Designing an antibody against a Natrinema heavy-metal-associated domain-containing protein

The target is a heavy-metal-associated domain-containing protein from Natrinema: MDEYTIEVPAMTCEGCEIVITGAVSVLSGVGKVDADAANGRVTIYGDPSAEPRVREAIEKAGYDVLE

The starting antibody Fv, with its heavy (HC) and light (LC) chains each numbered sequentially: VH: EVQLVESGGGLVQPGGSLRLSCAASGFTISDYRMNWVRQAPGKGLEWVGEIKHNPDYDTTHYAESVKGRFTISRDDSKNSLYLQMNSLKTEDTAVYYCARGGRSRYNYNNPYYGDAPWGQGTTVTVSS VL: DIVMTQTPLSLSVTPGQPASISCKSSQSLYVGFGLSMLNWVLQKPGQSPQRLIYEASKRDSGVPDRFSGSGSGTDFTLKISRVEAEDVGVYYCMQVLNRRTFGQGTKLEIK

A model of the two together, with the target as the first chain:
């Protein structure tokens, strides 16, 4: 299973982790999601081709992502 | 069915120690944030602390009133949550509940999202 | 810490009549997707707490539809359209945004 990481500096709270996990985990091509507010990072386990949609879902939730 | 059962409460003198257990069934505890909440006699609910599983470590947080004295841990092989309480004070007298929080690494559409179920509670009395 | 303030602290209601409980947080509980991280919990006499409402407005499984939650951000309301005898107990709002804090509780009694 492939993994990739997205930097999400605005994810600073436990509620933020839960919301981002929920928004991303329902997307096709996404297996598991590990949102870590302590480091501002989201780790995705799944098909890397989903990454653009994952980034879009996080931004639609109101959280900027870094390149 | 999803169930939480606390145990290990009792009477202890100030300065003593006690270990509470919370046995989970019907779900895997490492997939969820887990909480301890207490209720002093005749009072409202007070959060004690939480544990969240991450791939390589656990994250724990504690209320200021218990920080440094209480430790939350889990044993995945027994599907159980623990609260180690040291340096107990009379103010720690309460019914202690464990409660399942939100998913720590899985999908948003699960209807059991956030702080359910709660266990039946176990009573801790700290008295001379 | 996020302070949760409930009003009223007690209610005495004739069966069949509505009830309304207000909860205010000291900071916004909004996290995106139109969601606010607020739960309502009921503790019936002699029982452990049980979740009624999560995400401000979603009823837990098995909760009667006479219970409804509303509000967002900092102002939240729990309504019971027709109070029944089984509804007695203490209602708490709780924020689940970061750590947990609870309102003081609202005791509901039948008159």

Binding was never measured, and every structure and outcome here is a computed prediction.

What happens when HC Y106T is combined with LC F33E, M37F and N98R? In the starting design, HC Y106 grazes the target, LC F33 lies against target V19, A23 and A61, LC M37 against target G15 and I18, and LC N98 against target C13.

Result: Computed binding goes down, and the starting design remains the parent. The antibody cannot be placed reliably. One possible cause is the glutamate, which brings a charge to a nonpolar patch.

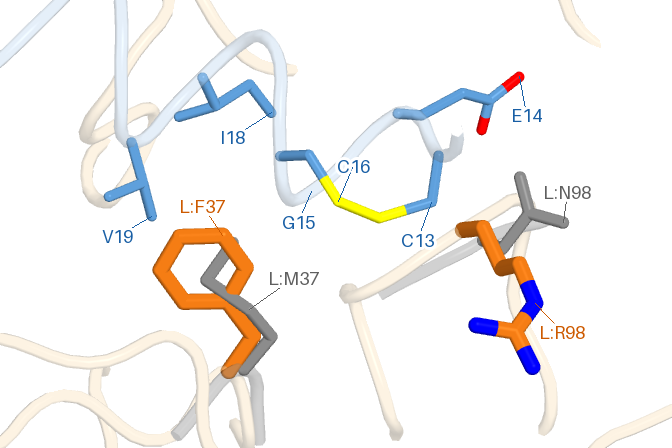
LC N98R and M37F near target C13, G15 and I18, with old side chains gray, new ones orange and target residues blue. Here and below, any dashes link polar atoms that lie close in one sampled model; the description keeps to bonds found in a majority of the models.

Do the charges of HC G102K and N107D suit CDR-H3? Neither original residue makes a lasting contact with the target.

Result: The pair is disfavored by the calculation. No trustworthy pose emerges, so contacts cannot explain the loss.

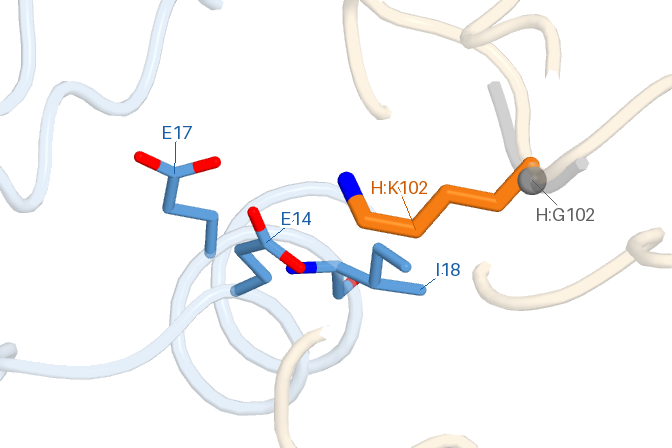
HC G102K near target E14, E17 and I18.

What about HC R33S, N107T and N109F with LC M37N? HC R33, in CDR-H1, rests on target E14 and forms a salt bridge with target E17. LC M37 covers target G15 and I18, while the asparagines being replaced have no steady partner.

Result: This design comes out far behind in the prediction, with no dependable pose. Giving up a salt bridge and nonpolar packing together may be responsible.

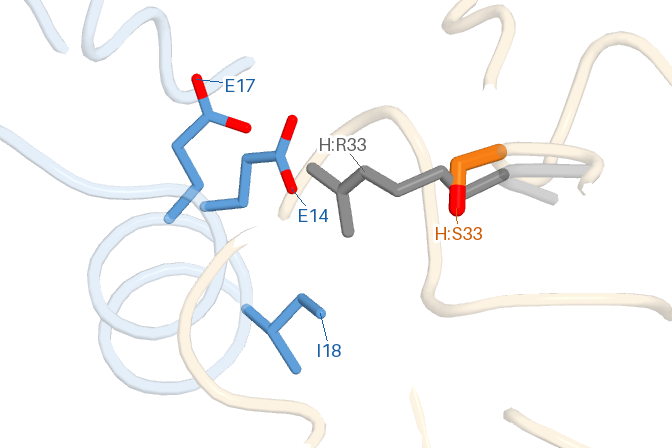
HC R33S beside target E14, E17 and I18.

How do HC R103Y and Y108T fare alongside LC F33L and L97S? HC R103 has no steady contact, and HC Y108 brushes target S25. LC F33, in CDR-L1, covers target V19, A23 and A61. LC L97, in CDR-L3, leans on target C13 and hydrogen bonds to target G15, backbone to backbone.

Result: Computed binding goes up, and this design becomes the parent. LC L33 still meets target V19 and A61, and LC S97 bonds through its backbone to those of target E14 and G15. The new HC residues make no steady contact. The small serine may let its loop settle closer to the helix, though no mutation can be credited alone.

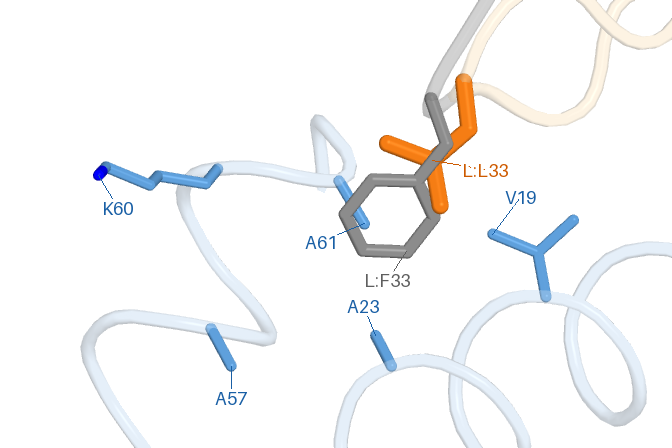
LC F33L among target V19, A23 and A61.

What do HC H53K and D56H do in CDR-H2? In the parent, neither position holds on to the target.

Result: The pair is predicted to be helpful and is carried forward. HC H56 hydrogen bonds to target D34 and lies against target D36, while HC K53 has no steady partner. Elsewhere, LC L35 gains contact with target V19, and HC K52 loses its salt bridge to target E17. A less negative loop with a hydrogen bond donor plausibly suits this acidic strand.

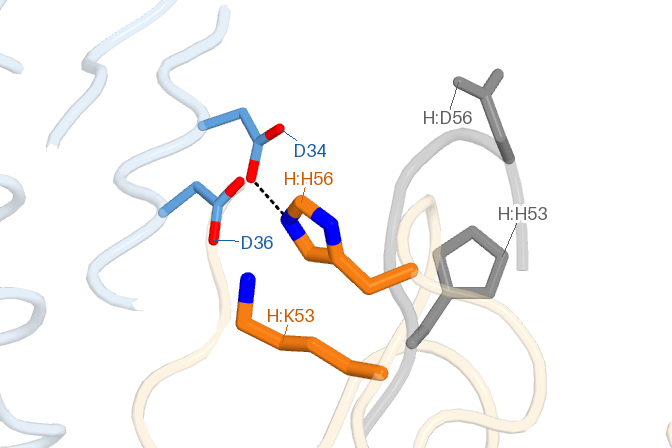
HC D56H and H53K near target D34 and D36.

How does the new parent respond to HC R33K and LC V31I? HC R33 now forms salt bridges with target E14 and E17. LC V31 sits against target G15 and V19, and its backbone bonds to target Y63.

Result: Computed binding goes down sharply, and the pose becomes uncertain. Both mutations are conservative, but lysine may miss the hydrogen bond geometry that target E14 requires, or isoleucine may crowd the helix.

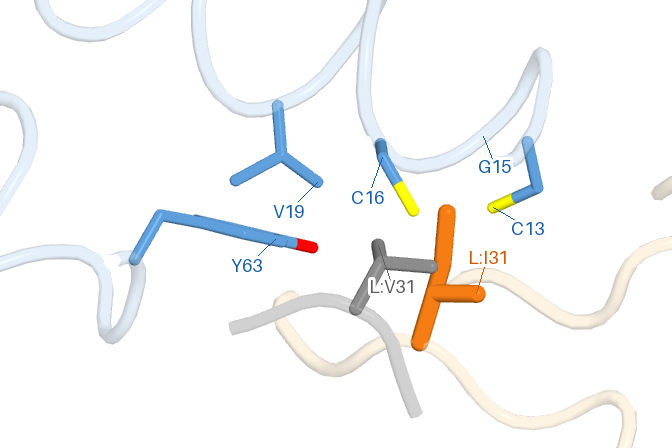
LC V31I near target G15, V19 and Y63.

What if HC P55V accompanies HC H56D, which restores the starting aspartate? HC P55 rests on target D34, and HC H56 engages target D34 and D36.

Result: The design comes out behind in the prediction. Neither new residue keeps a contact. Aspartate is probably repelled by the acidic strand, and losing proline may loosen the loop.

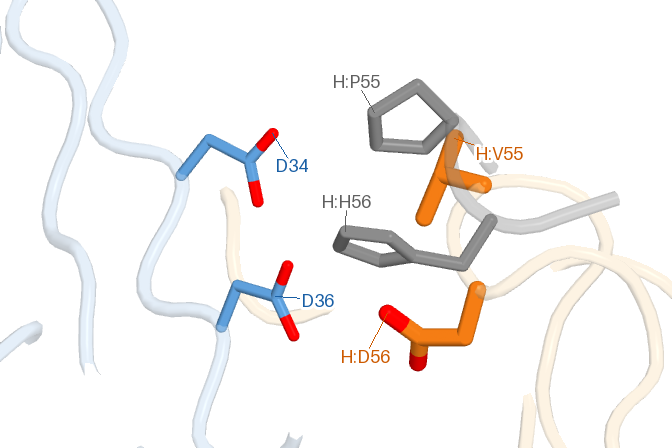
HC H56D and P55V by target D34 and D36.

What follows from LC M37H and R100K? LC M37 lies against target G15, and LC R100, in CDR-L3, forms a salt bridge with target E14.

Result: The pair is strongly disfavored by the calculation, which finds no reliable pose. A rigid, polar ring may fit poorly where flexible methionine lay, and lysine may not reproduce arginine's hold on the glutamate.

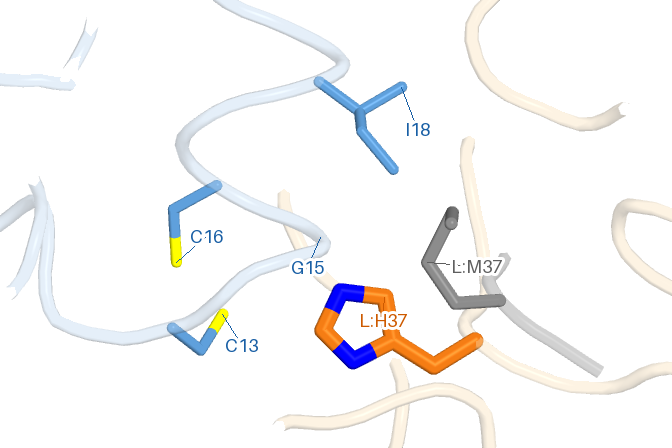
LC M37H near target G15 and I18.

Does it matter if CDR-H3 sheds hydroxyl groups through HC Y106F and Y113F? HC Y106 has no steady contact here, and HC Y113 touches target I18.

Result: The mutations are predicted to be harmful. HC F113 spreads over target G15, I18 and V19, but HC H56 lets go of target D34 and D36. Extra packing on the helix apparently does not repay the loss at the strand.

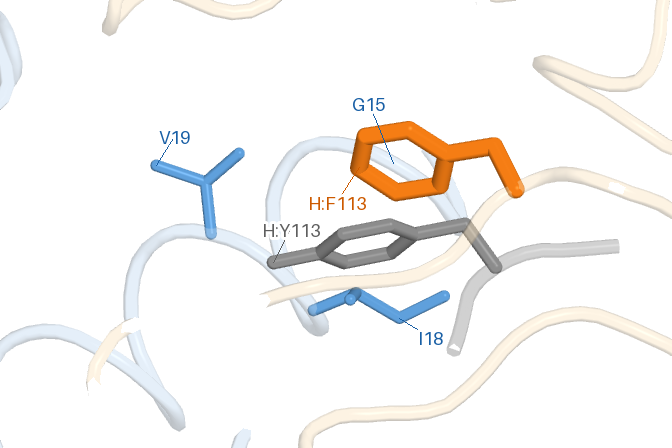
HC Y113F with target G15, I18 and V19.

What comes of HC G101K, G102L and Y106N with LC S97T? HC G101 skims target E14, the backbone of HC G102 bonds to that glutamate, and HC Y106 is unengaged. LC S97 pairs with the backbone of target E14 and G15.

Result: Computed binding goes down by a wide margin. LC T97 keeps the backbone bonds, HC N106 grazes target G22, and HC K101 and K52 form salt bridges with target E14 and E17, respectively. However, the pose shifts, and HC L102, HC H56 and LC L35 are left without their contacts. Bulky replacements for the glycines may push the antibody out of position.

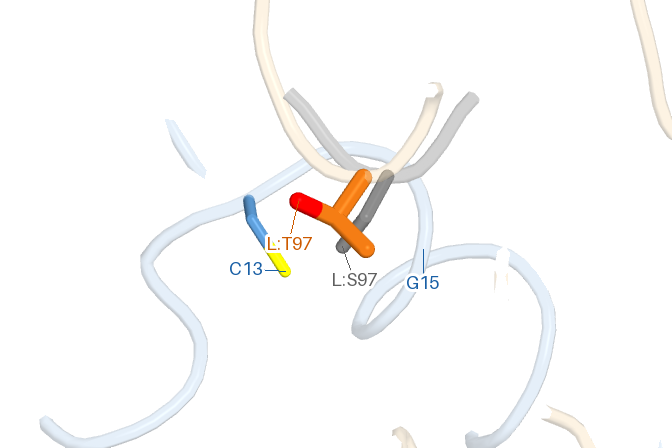
LC S97T beside target C13 and G15.

How does an aromatic ring, HC R33F, do together with LC V96T? HC R33 pairs with target E14 and E17, while LC V96 only brushes target E14 and G15.

Result: The calculation disfavors this design. HC F33 rests on target E14 without the salt bridges, LC T96 remains marginal, and a shift in pose takes LC L35 off target V19. The likely drawback is that phenylalanine offers the carboxylate no hydrogen bond.

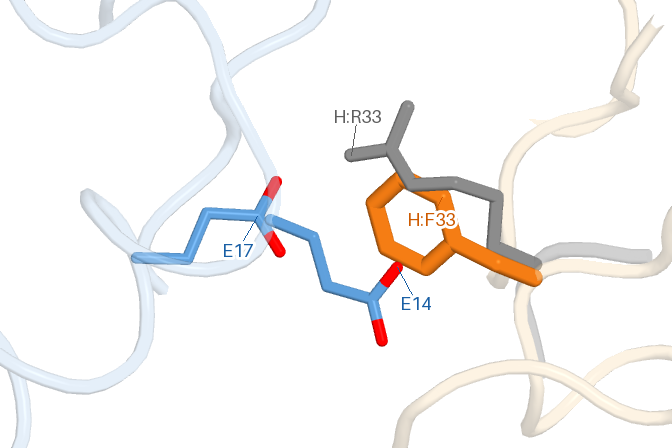
HC R33F near target E14 and E17.

What if CDR-H3 takes HC G102E, R105Y, T108G and Y113F at once? HC G102 bonds to target E14, and HC Y113 meets target I18. HC R105 lightly touches target T21 and V33, as HC T108 does target S25.

Result: Computed binding goes down. HC E102 lies on target I18, which HC F113 now only grazes, HC Y105 covers target T21 and G22, and HC G108 has no partner. The pose moves, adding bonds from HC K52 to target E17 and from the LC R99 backbone to target E14. HC H56 and LC L35 again lose their contacts, which may outweigh those gains.

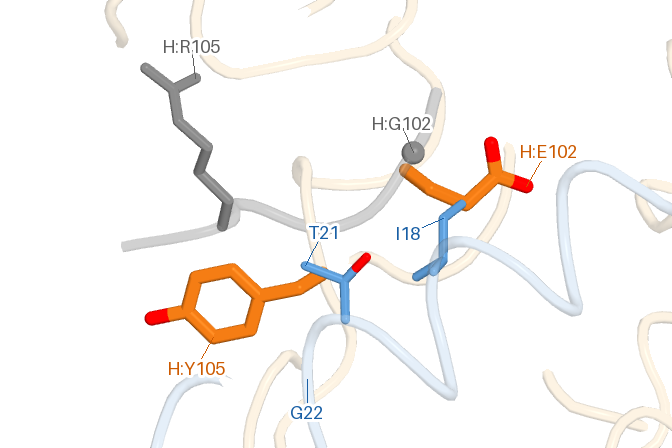
HC R105Y and G102E with target I18, T21 and G22.

What is the effect of HC R33N with S104P? HC R33 has its salt bridges to target E14 and E17, and HC S104 makes no lasting contact.

Result: This design comes out ahead in the prediction and becomes the parent. HC N33 hydrogen bonds to target E14, HC P104 has no steady partner, and HC Y113 leaves target I18. A compact, neutral donor seems sufficient at HC position 33. Proline may also stiffen CDR-H3, and the two effects cannot be separated.

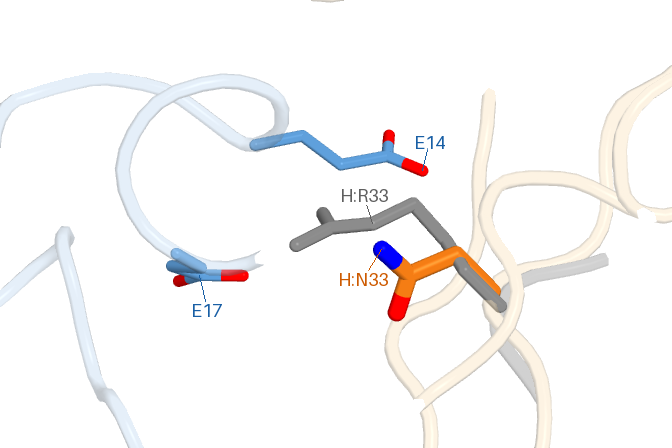
HC R33N beside target E14 and E17.

Do HC P55A and LC V96I make a difference? HC P55 sits on target D34, while LC V96 has no steady contact in this parent.

Result: The pair is predicted to be harmless but no improvement, so the parent stays. HC A55 merely brushes target D34, and LC I96 skims target E14 and G15. HC K52 gains a salt bridge to target E14 and HC H56 a bond to the backbone of target A35, while LC N98 leaves target C13. These changes may cancel.

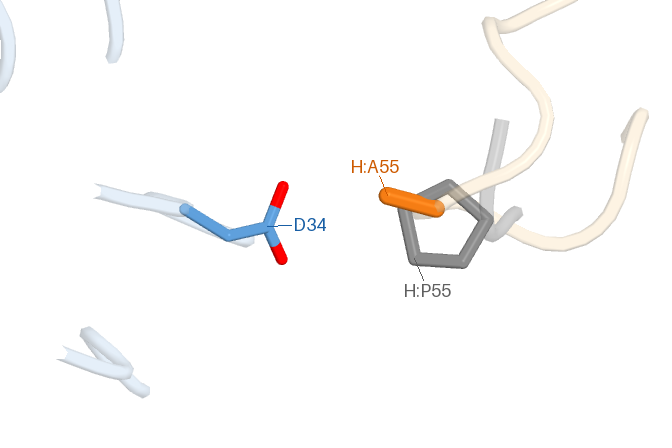
HC P55A next to target D34.

How about HC N107D with LC L35F? HC N107 now lies against target S25, and LC L35 against target V19.

Result: The design falls behind in the prediction. LC F35 stays on target V19 and HC Y112 reaches target I18, but HC D107 loses target S25. An added negative charge may be unwelcome on this acidic target.

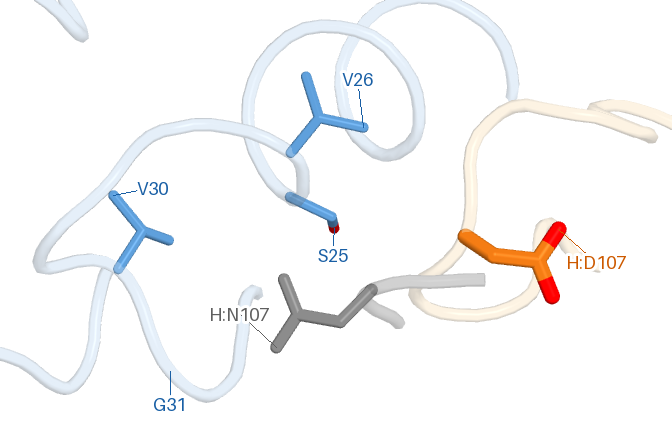
HC N107D near target S25, V26 and V30.

What happens with HC N33G and R105Q? HC N33 hydrogen bonds to target E14, whereas HC R105 has no persistent contact.

Result: Computed binding goes down. Neither new residue engages the target, and the missing bond to target E14 is the simplest explanation.

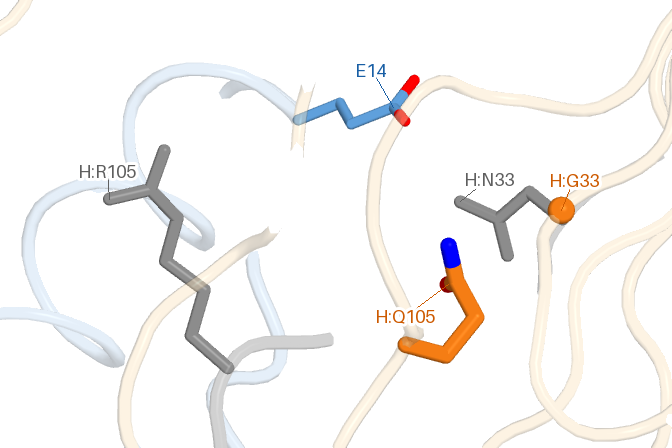
HC R105Q and N33G with target E14.

How do the amides of HC H56N and N107Q compare with the parent's residues? HC H56 bonds to target D34 and rests on target D36, and HC N107 touches target S25.

Result: The pair is predicted to be harmful. HC Q107 keeps target S25, but HC N56 loses the aspartates, perhaps because it lacks histidine's reach and flat ring.

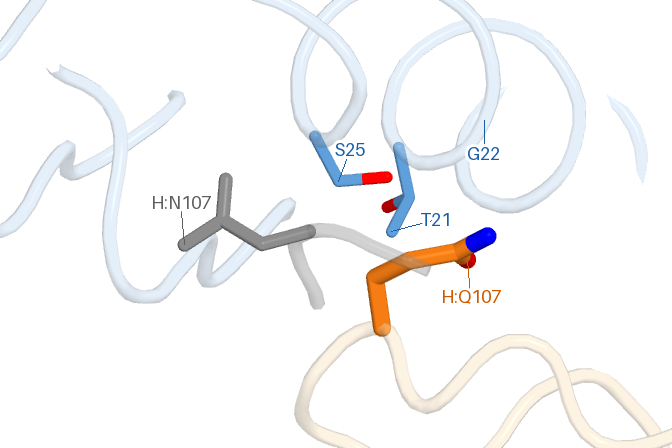
HC N107Q near target T21, G22 and S25.

The best design carries HC R33N, H53K, D56H, R103Y, S104P and Y108T with LC F33L and L97S. It comes out far ahead of the start in the prediction, and its interface is modelled with moderate confidence.

Its sequence is: VH: EVQLVESGGGLVQPGGSLRLSCAASGFTISDYNMNWVRQAPGKGLEWVGEIKKNPHYDTTHYAESVKGRFTISRDDSKNSLYLQMNSLKTEDTAVYYCARGGYPRYNTNNPYYGDAPWGQGTTVTVSS VL: DIVMTQTPLSLSVTPGQPASISCKSSQSLYVGLGLSMLNWVLQKPGQSPQRLIYEASKRDSGVPDRFSGSGSGTDFTLKISRVEAEDVGVYYCMQVSNRRTFGQGTKLEIK

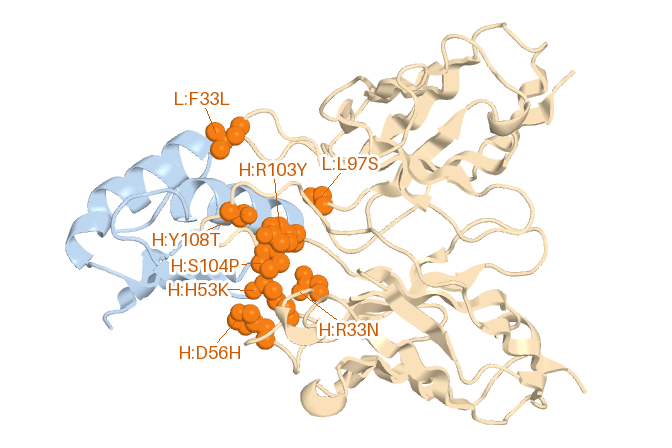
The final complex, with the target pale blue, the binder pale orange and side chains that differ from the start as orange spheres.

Because mutations always came in groups, the preferences at individual positions are inferences. The predictions favor a binder that surrounds target E14 with polar partners: asparagine at HC 33, arginine at LC 100, and the backbones of the small residues HC G102 and LC S97. These may offset the like charge of nearby HC E50.

On the nonpolar surface around target G15, V19 and A61, they favor the nonaromatic, hydrophobic side chains of LC V31, L33, L35 and M37. At the acidic strand bearing target D34 and D36, they favor histidine at HC 56, supported by HC P55 and by HC K53, which forms a salt bridge with target D34 in the final model. Alanine appears tolerable at HC 55. Around the edges, LC N98 meets target C13, HC Y106 meets target K32, and HC N107 meets target S25.

The predictions disfavor designs with acidic residues at LC 33, HC 56 or HC 107, larger residues in place of HC G102, or rings or an amide in place of LC M37. They also disfavor new packing or salt bridges that come at the cost of pulling HC H56 off the strand or LC L35 off target V19.